User: My target is a PIN domain-containing protein from a Flavobacteriales bacterium, possibly one domain of a longer chain. Where does my nanobody sit on it?

Target: MMRVLVDSDVVIAAMAGNEDQSASSTVVMNALSAGAFTGLTTPILLANIMYILGNKWRVSRKYQDRPRVARAMNSLLPMFTLLPVNMADFYASLASEFADLEDAVQHSAAVHAGNVDAILTCNVKDYRTASLP

Starting nanobody: QVQLQESGGGLVQAGGSLRLSCAAAGRTFRILVMGWFRQAPGKEREFVGTMTSSNGKTYYADSVKGRFIISRDNAKNTVYLQMNSLKPEDTAVYYCAALAISTSSRRLHPYWGQGTQVTVSS

Backbone model:
Amino acid sequence: MMRVLVDSDVVIAAMAGNEDQSASSTVVMNALSAGAFTGLTTPILLANIMYILGNKWRVSRKYQDRPRVARAMNSLLPMFTLLPVNMADFYASLASEFADLEDAVQHSAAVHAGNVDAILTCNVKDYRTASLP
Amino acid sequence: QVQLQESGGGLVQAGGSLRLSCAAAGRTFRILVMGWFRQAPGKEREFVGTMTSSNGKTYYADSVKGRFIISRDNAKNTVYLQMNSLKPEDTAVYYCAALAISTSSRRLHPYWGQGTQVTVSS
């Protein structure tokens, strides 16, 4: 079964996105839920998802809608396998030619795992080429 | 790149049946999932059902379970939507969707067809 690292922007688009990306991200998330591939994530991507959803779903300017975020995360977490991120992945990111250092960390974690078949992101027009063994 | 072409749409009376087809064409790709979405006037695009290519497993929206059946031919890359016991509420543009990977880049992309109109008269 294919093992696919799913970027946080895909998940966020499906849960709370605008119409441009919501339908395509829904295809991805339904495929994942149906077992079409093994979904991979990282601690960094999960934290980013929680942060962005918490900012989008608020009960006031001061307070997030914590129960809504919790319900979303509880539905998402079982769908994914967690890839570890080590200090070596950060050093690799800093040495890389990636324009976005956070993306470089995720890429390094995927290479480090050695069994990631693809990386999925919403930016389909200008994909950065990723080397995966 | 995957190109999806829907066919089989049309006008049908309530209680009737209709079969949609979606053919996938292109070079150097592997399809993981194919399926159907629909969009009624003034509404958001809604999930209808999918089929996983590797094992043929299907998943349906609650609103169509028991009435709609997704199948494929043995040549793969073509899926069908058999729509039975049609209701006026099923009137929509039906879109084929696919999740496919380029074998060269290992990048996974969703793809969409142009849509086919289904109209169910009361």

Reply: It covers a largely hydrophobic site made of helices, strands and adjoining loops. Its framework lies along the target helix around T26 and V27, CDR1 and CDR2 meet target M2, A31 and A36, and CDR3 reaches the target's strand residues V4 and L120. All structures and binding effects here come from computation rather than measurement. Numbering is sequential along each chain, with no antibody scheme.

User: Would ordering L32F, V33F and R106W give me a better binder than I have now?

Reply: No, a worse one is predicted. In the starting design, our reference, binder L32 touches target M2, V33 touches target A31, and R106 hydrogen-bonds to the target backbone at L132 and P133. The mutant has no reliable pose. The aromatic rings may crowd the interface, but their effects can't be separated.

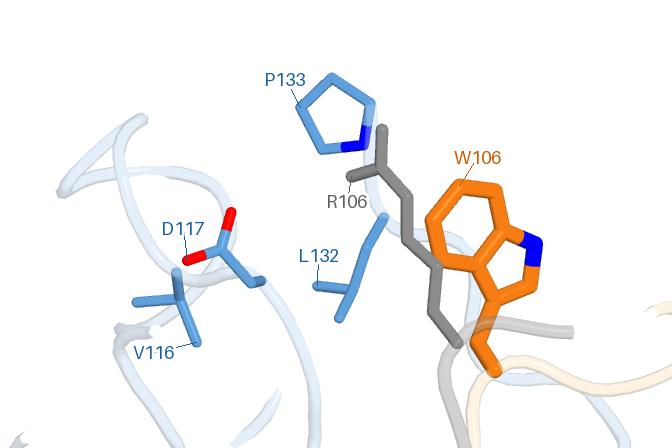
R106W near target V116, D117, L132 and P133, with the old side chain gray, the new one orange and target residues blue. Throughout, dashed lines are the polar contacts of just the one model drawn; a bond that most other predictions lack is treated as absent in the text.

User: Do L99V, R106I and R107N impair binding?

Reply: Yes, predicted binding is impaired. In the reference, binder L99 rests on target F37 and R107 on target Y127. The mutant can't be placed with confidence, so any explanation is inference: valine shortens the reach at 99, isoleucine can't form R106's side-chain hydrogen bonds, and asparagine offers less packing surface.

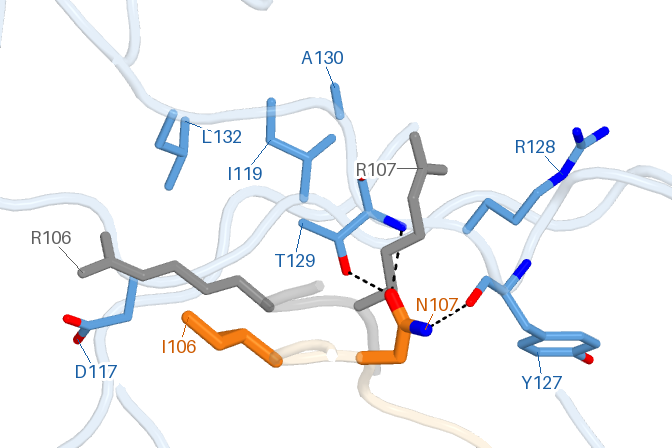
R106I and R107N, with target residues including D117, I119, Y127 and L132.

User: Does L108V disrupt association with the target?

Reply: No, modelled association is about the same, so the reference stays. Like leucine, valine at this CDR3 position contacts target V4 and L120. Binder residues 106 and 108 gain main-chain hydrogen bonds with target I119, and I101 reaches target A118, yet these additions bring no clear benefit.

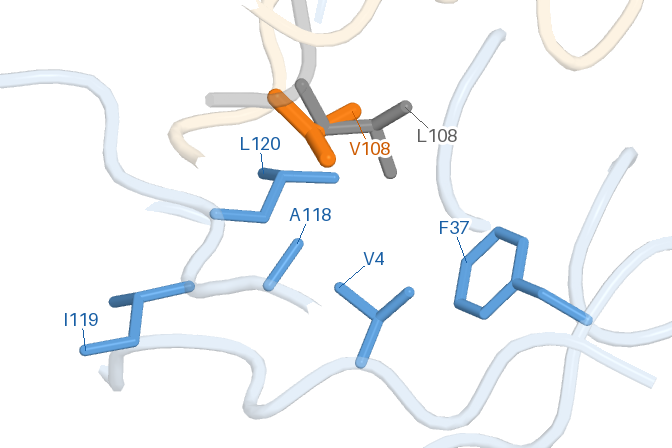
L108V among target V4, F37, A118, I119 and L120.

User: If I introduce P110V, what happens to binding?

Reply: Predicted binding increases, and this mutant becomes the reference. In CDR3, P110 touches target S24, while valine also reaches target V27. The pose shifts, costing binder R106 its bond to target P133, R107 its packing on target Y127, and W112 its packing on target S24. Better hydrophobic cover of the helix, or release from proline's backbone constraint, may outweigh those losses.

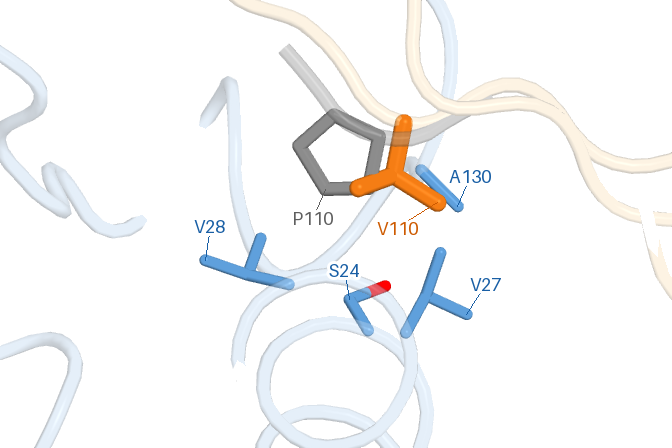
P110V beside target S24, V27, V28 and A130.

User: Assess whether V110T damages binding.

Reply: It does; computed binding suffers. Threonine still meets target S24 and V27, so the contacts don't explain the drop. It has roughly valine's shape with a hydroxyl replacing a methyl, which suggests a cost for burying a polar group here.

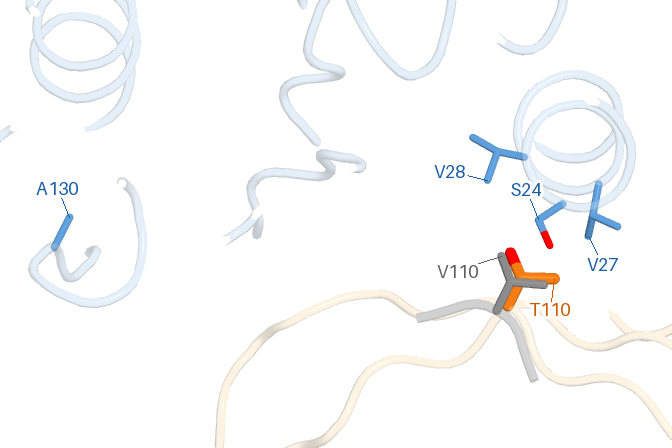
V110T beside target S24, V27, V28 and A130.

User: Are T52M, V110Y and Y111I likely to make the binder stickier?

Reply: No, it is predicted to be far less sticky. In the reference, binder T52 touches target A36, V110 lies against the target helix, and Y111 has no stable partner. No dependable pose emerges for the mutant. Tyrosine may be too large at 110, though the other changes could contribute.

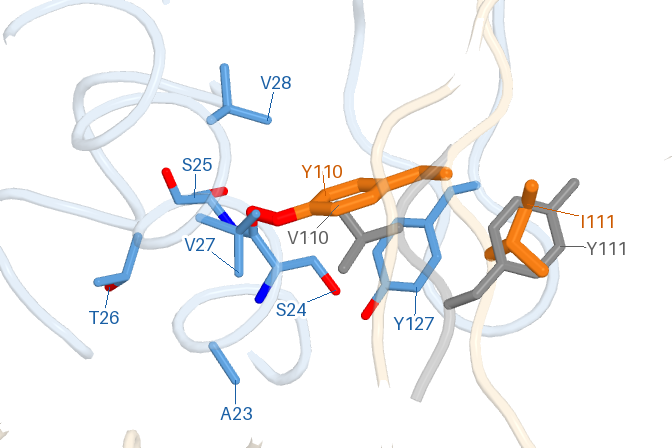
V110Y and Y111I, with target A23 through V28 and Y127.

User: Would ordering V110L give me a better binder?

Reply: No, a far worse one is expected. Valine's fit against target S24 and V27 gives way to an uncertain pose. Leucine is also hydrophobic, but longer and branched farther from the backbone. Since valine also beats proline and threonine, the position seems to favor a compact, nonpolar, beta-branched residue.

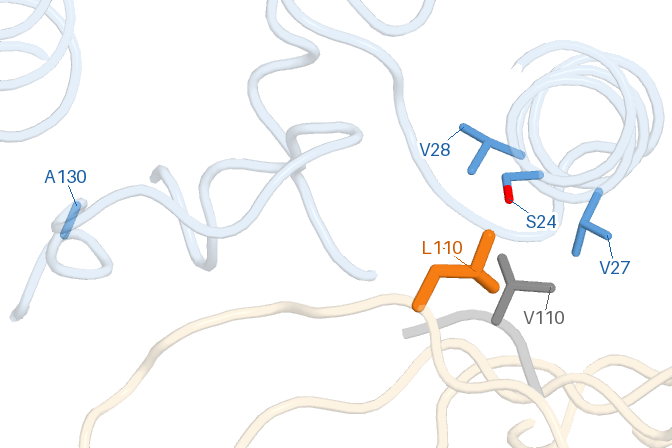
V110L beside target S24, V27, V28 and A130.

User: Does T52V impair binding?

Reply: No, it greatly improves predicted binding and joins P110V in the reference. This CDR2 threonine contacts target A36, and valine contacts both A34 and A36. Replacing the hydroxyl with a methyl probably suits these alanines, whose side chains offer no hydrogen bond to repay the loss of water.

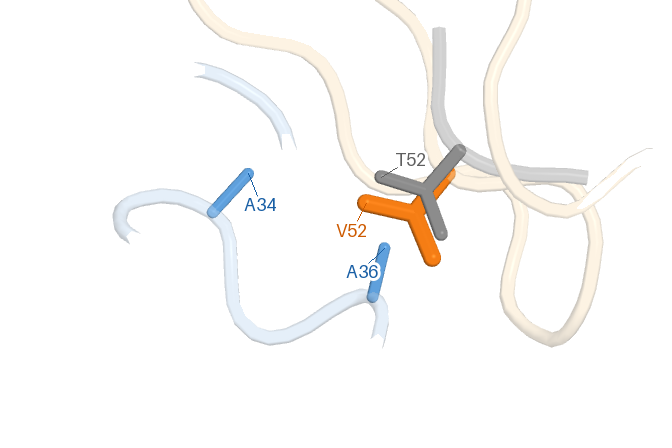
T52V next to target A34 and A36.

User: Do L99I, R106Y and R107K disrupt association?

Reply: Yes, modelled association is severely disrupted. In the reference, binder L99 sits on target F37, R106 bonds to the backbone of target L132, and R107 only grazes target V124 and Y127. The mutant's placement is unresolved. Altered branching at 99 and the loss of arginine at 106 are plausible causes, but neither is isolated.

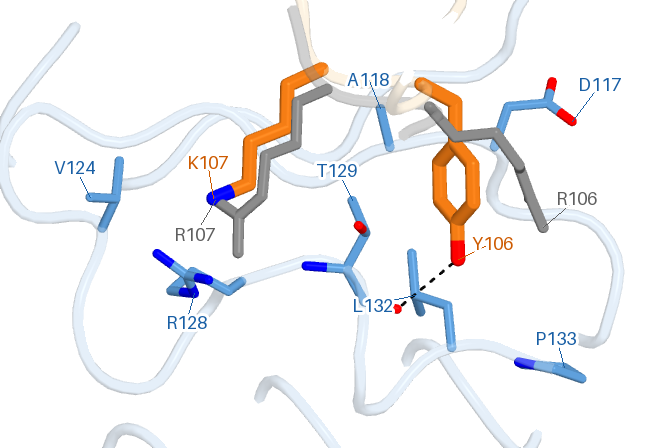
R106Y and R107K, with target residues including D117, V124, L132 and P133.

User: Suppose I introduce I101V. What happens to binding?

Reply: Predicted binding stays about where it is, and the reference keeps isoleucine. Either side chain at this CDR3 position rests against target M2, so the extra methyl appears dispensable.

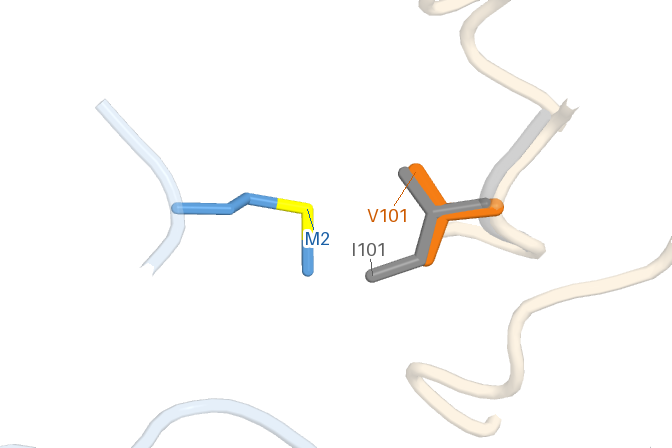
I101V next to target M2.

User: Assess whether V33T, I101V and L108V together damage binding.

Reply: They don't; computed binding improves, and all three enter the reference. Binder T33 keeps target A31, V101 keeps target M2, and V108 keeps target V4 and L120. Binder V108 and R106 gain main-chain hydrogen bonds with target I119, R106 also bonds to the backbone of target V116, and framework R45 meets target A23.

Valine favors an extended backbone, which may help CDR3 pair with the target strand. However, L108V and I101V are each neutral alone in earlier references, and V33T has no separate test, so the gain could come from V33T or from the combination.

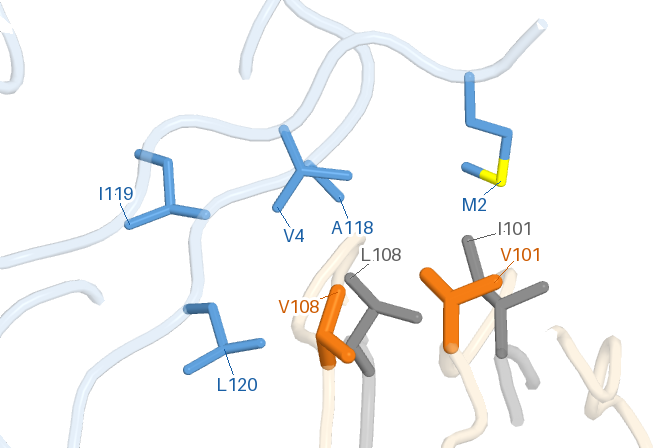
L108V and I101V among target M2, V4, A118, I119 and L120.

User: Are L32I, T103L and R107I likely to make it stickier?

Reply: Yes, it is predicted to be stickier, and this mutant is the new reference. Binder residue 32 keeps target M2 and trades target F37 for A36. Binder residue 107 moves from target V124 to Y127, while 103 makes no lasting contact before or after. Isoleucine against a tyrosine ring is a reasonable hydrophobic match, but no single change can take the credit.

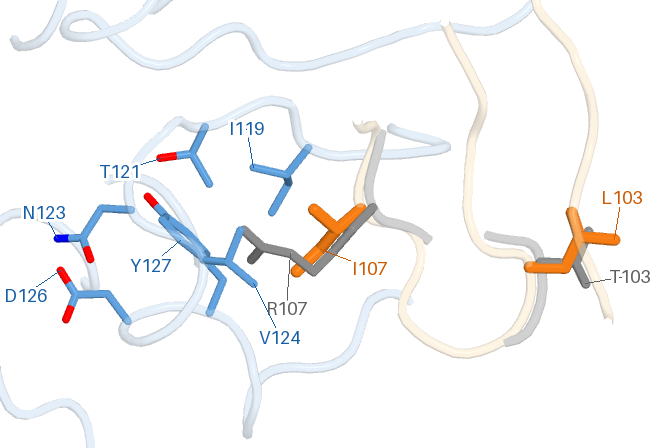
R107I and T103L, with target residues including I119, V124 and Y127.

User: Would ordering Y59V, V101N and V108L give me a better binder?

Reply: No, the prediction is a worse binder. Residue 59 in CDR2 still touches target A34, but binder N101 only brushes target M2. Binder L108 adds target M2 to V4 and L120 while losing its main-chain bond with target I119, and R106 loses its bond to target D117. Both the polar residue at 101 and poorer strand pairing could contribute.

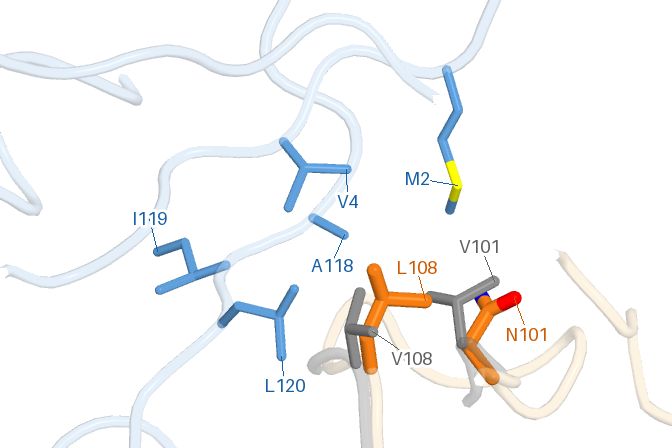
V108L and V101N among target M2, V4, A118, I119 and L120.

User: Does Y59H impair binding?

Reply: No, predicted binding is left essentially intact, and the reference keeps tyrosine. Both rings lie against target A34, suggesting that this contact doesn't depend on tyrosine's hydroxyl or full size.

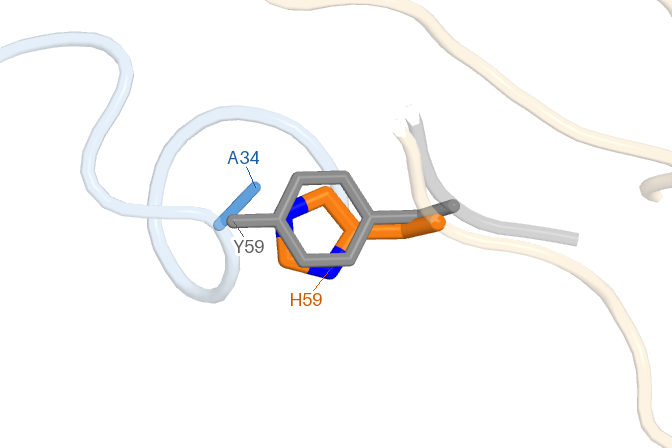
Y59H next to target A34.

User: Does R106F disrupt association?

Reply: Yes, it is expected to weaken association. In the current reference, binder R106 hydrogen-bonds to the target backbone at V116, D117, L132 and P133 and leans on L132. Phenylalanine retains only the main-chain bond with target I119. Arginine's guanidinium can donate hydrogen bonds to backbone carbonyls and a phenyl ring cannot, which likely explains the loss.

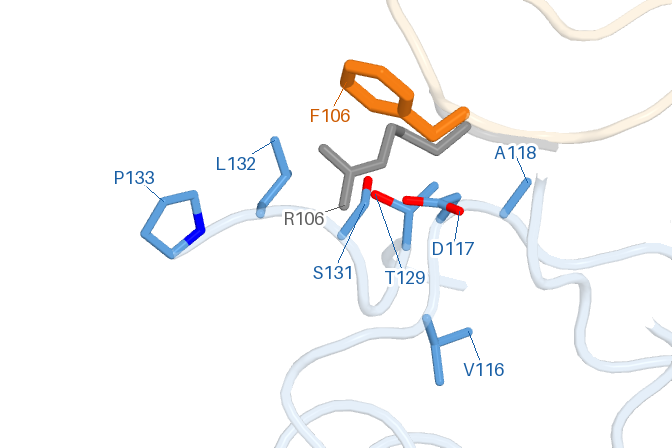
R106F, with target residues including V116, D117, L132 and P133.

User: What happens to binding if I introduce I32P, Y59H and I107K?

Reply: Computed binding decreases sharply. Binder P32 only skims target M2 and A36, where isoleucine packs, and K107 leaves target Y127 for a glancing contact with T129. Binder H59 keeps target A34, and V52 regains it. Binder R106 loses its bonds to target V116 and I119 and its packing on L132.

Since Y59H is neutral alone, the likelier causes are proline distorting CDR1, lysine bringing charge to a hydrophobic contact, or both.

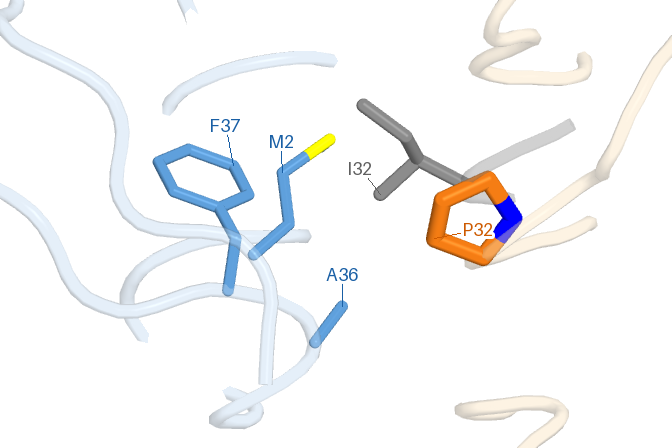
I32P beside target M2, A36 and F37.

User: Assess whether L99Y damages binding.

Reply: It does; predicted binding suffers badly. Binder L99 in CDR3 rests on target F37, whereas the tyrosine mutant has no trustworthy pose. A larger, rigid ring with a polar tip probably can't fit the space leucine occupies.

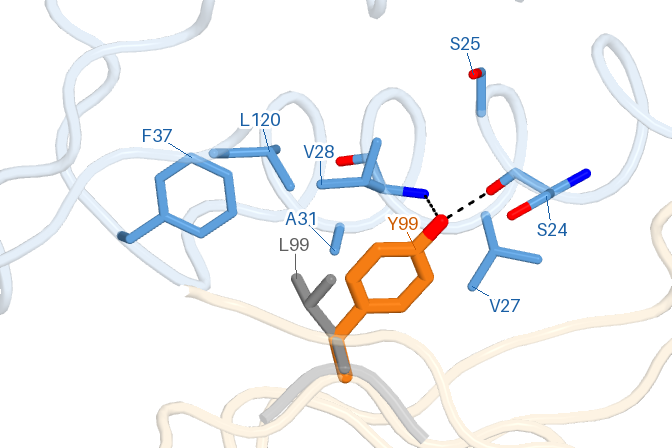
L99Y, with target residues including V27, V28, A31, F37 and L120.

User: Which design is best overall?

Reply: The current reference, carrying L32I, V33T, T52V, I101V, T103L, R107I, L108V and P110V. It is predicted to bind far better than the start, and its interface is modelled with confidence, although framework E44 sits close to the like-charged target E19.

Final sequence: QVQLQESGGGLVQAGGSLRLSCAAAGRTFRIITMGWFRQAPGKEREFVGTMVSSNGKTYYADSVKGRFIISRDNAKNTVYLQMNSLKPEDTAVYYCAALAVSLSSRIVHVYWGQGTQVTVSS

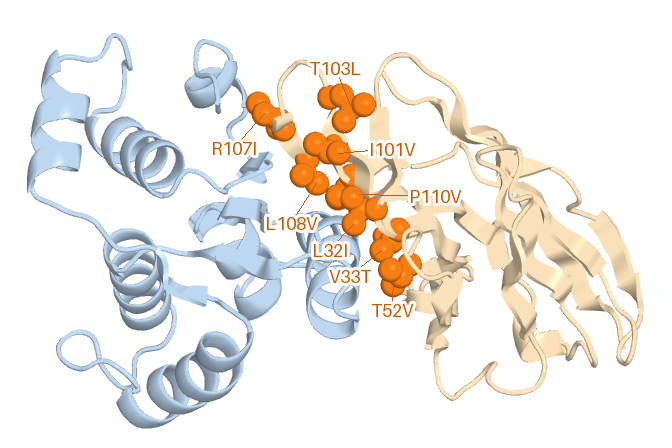
The whole final complex, with the target pale blue, the binder pale orange and side chains that differ from the start as orange spheres.

User: What does this target want from a binder?

Reply: The predictions favor closely fitted hydrophobic side chains, supported by hydrogen bonds to the target backbone. Single changes give the clearest evidence: valine at binder 110 against target S24 and V27, valine at 52 against target A36, leucine at 99 on target F37, and arginine at 106 bridging the target loops around D117 and L132.

With less certainty, they favor valine at binder 108 pairing with target I119, isoleucine at 32 and 107, and valine or isoleucine at 101 against target M2. Binder position 33 accommodates threonine, and 59 accepts tyrosine or histidine. Framework F37 and W112 cover the target helix and binder H109 touches target V124, though no mutant tests them.

The predictions disfavor extra length or polarity at binder 110, tyrosine at 99, and losing the arginine at 106. Proline at 32, asparagine at 101 and lysine at 107 also look unfavorable, though they appear only alongside other changes.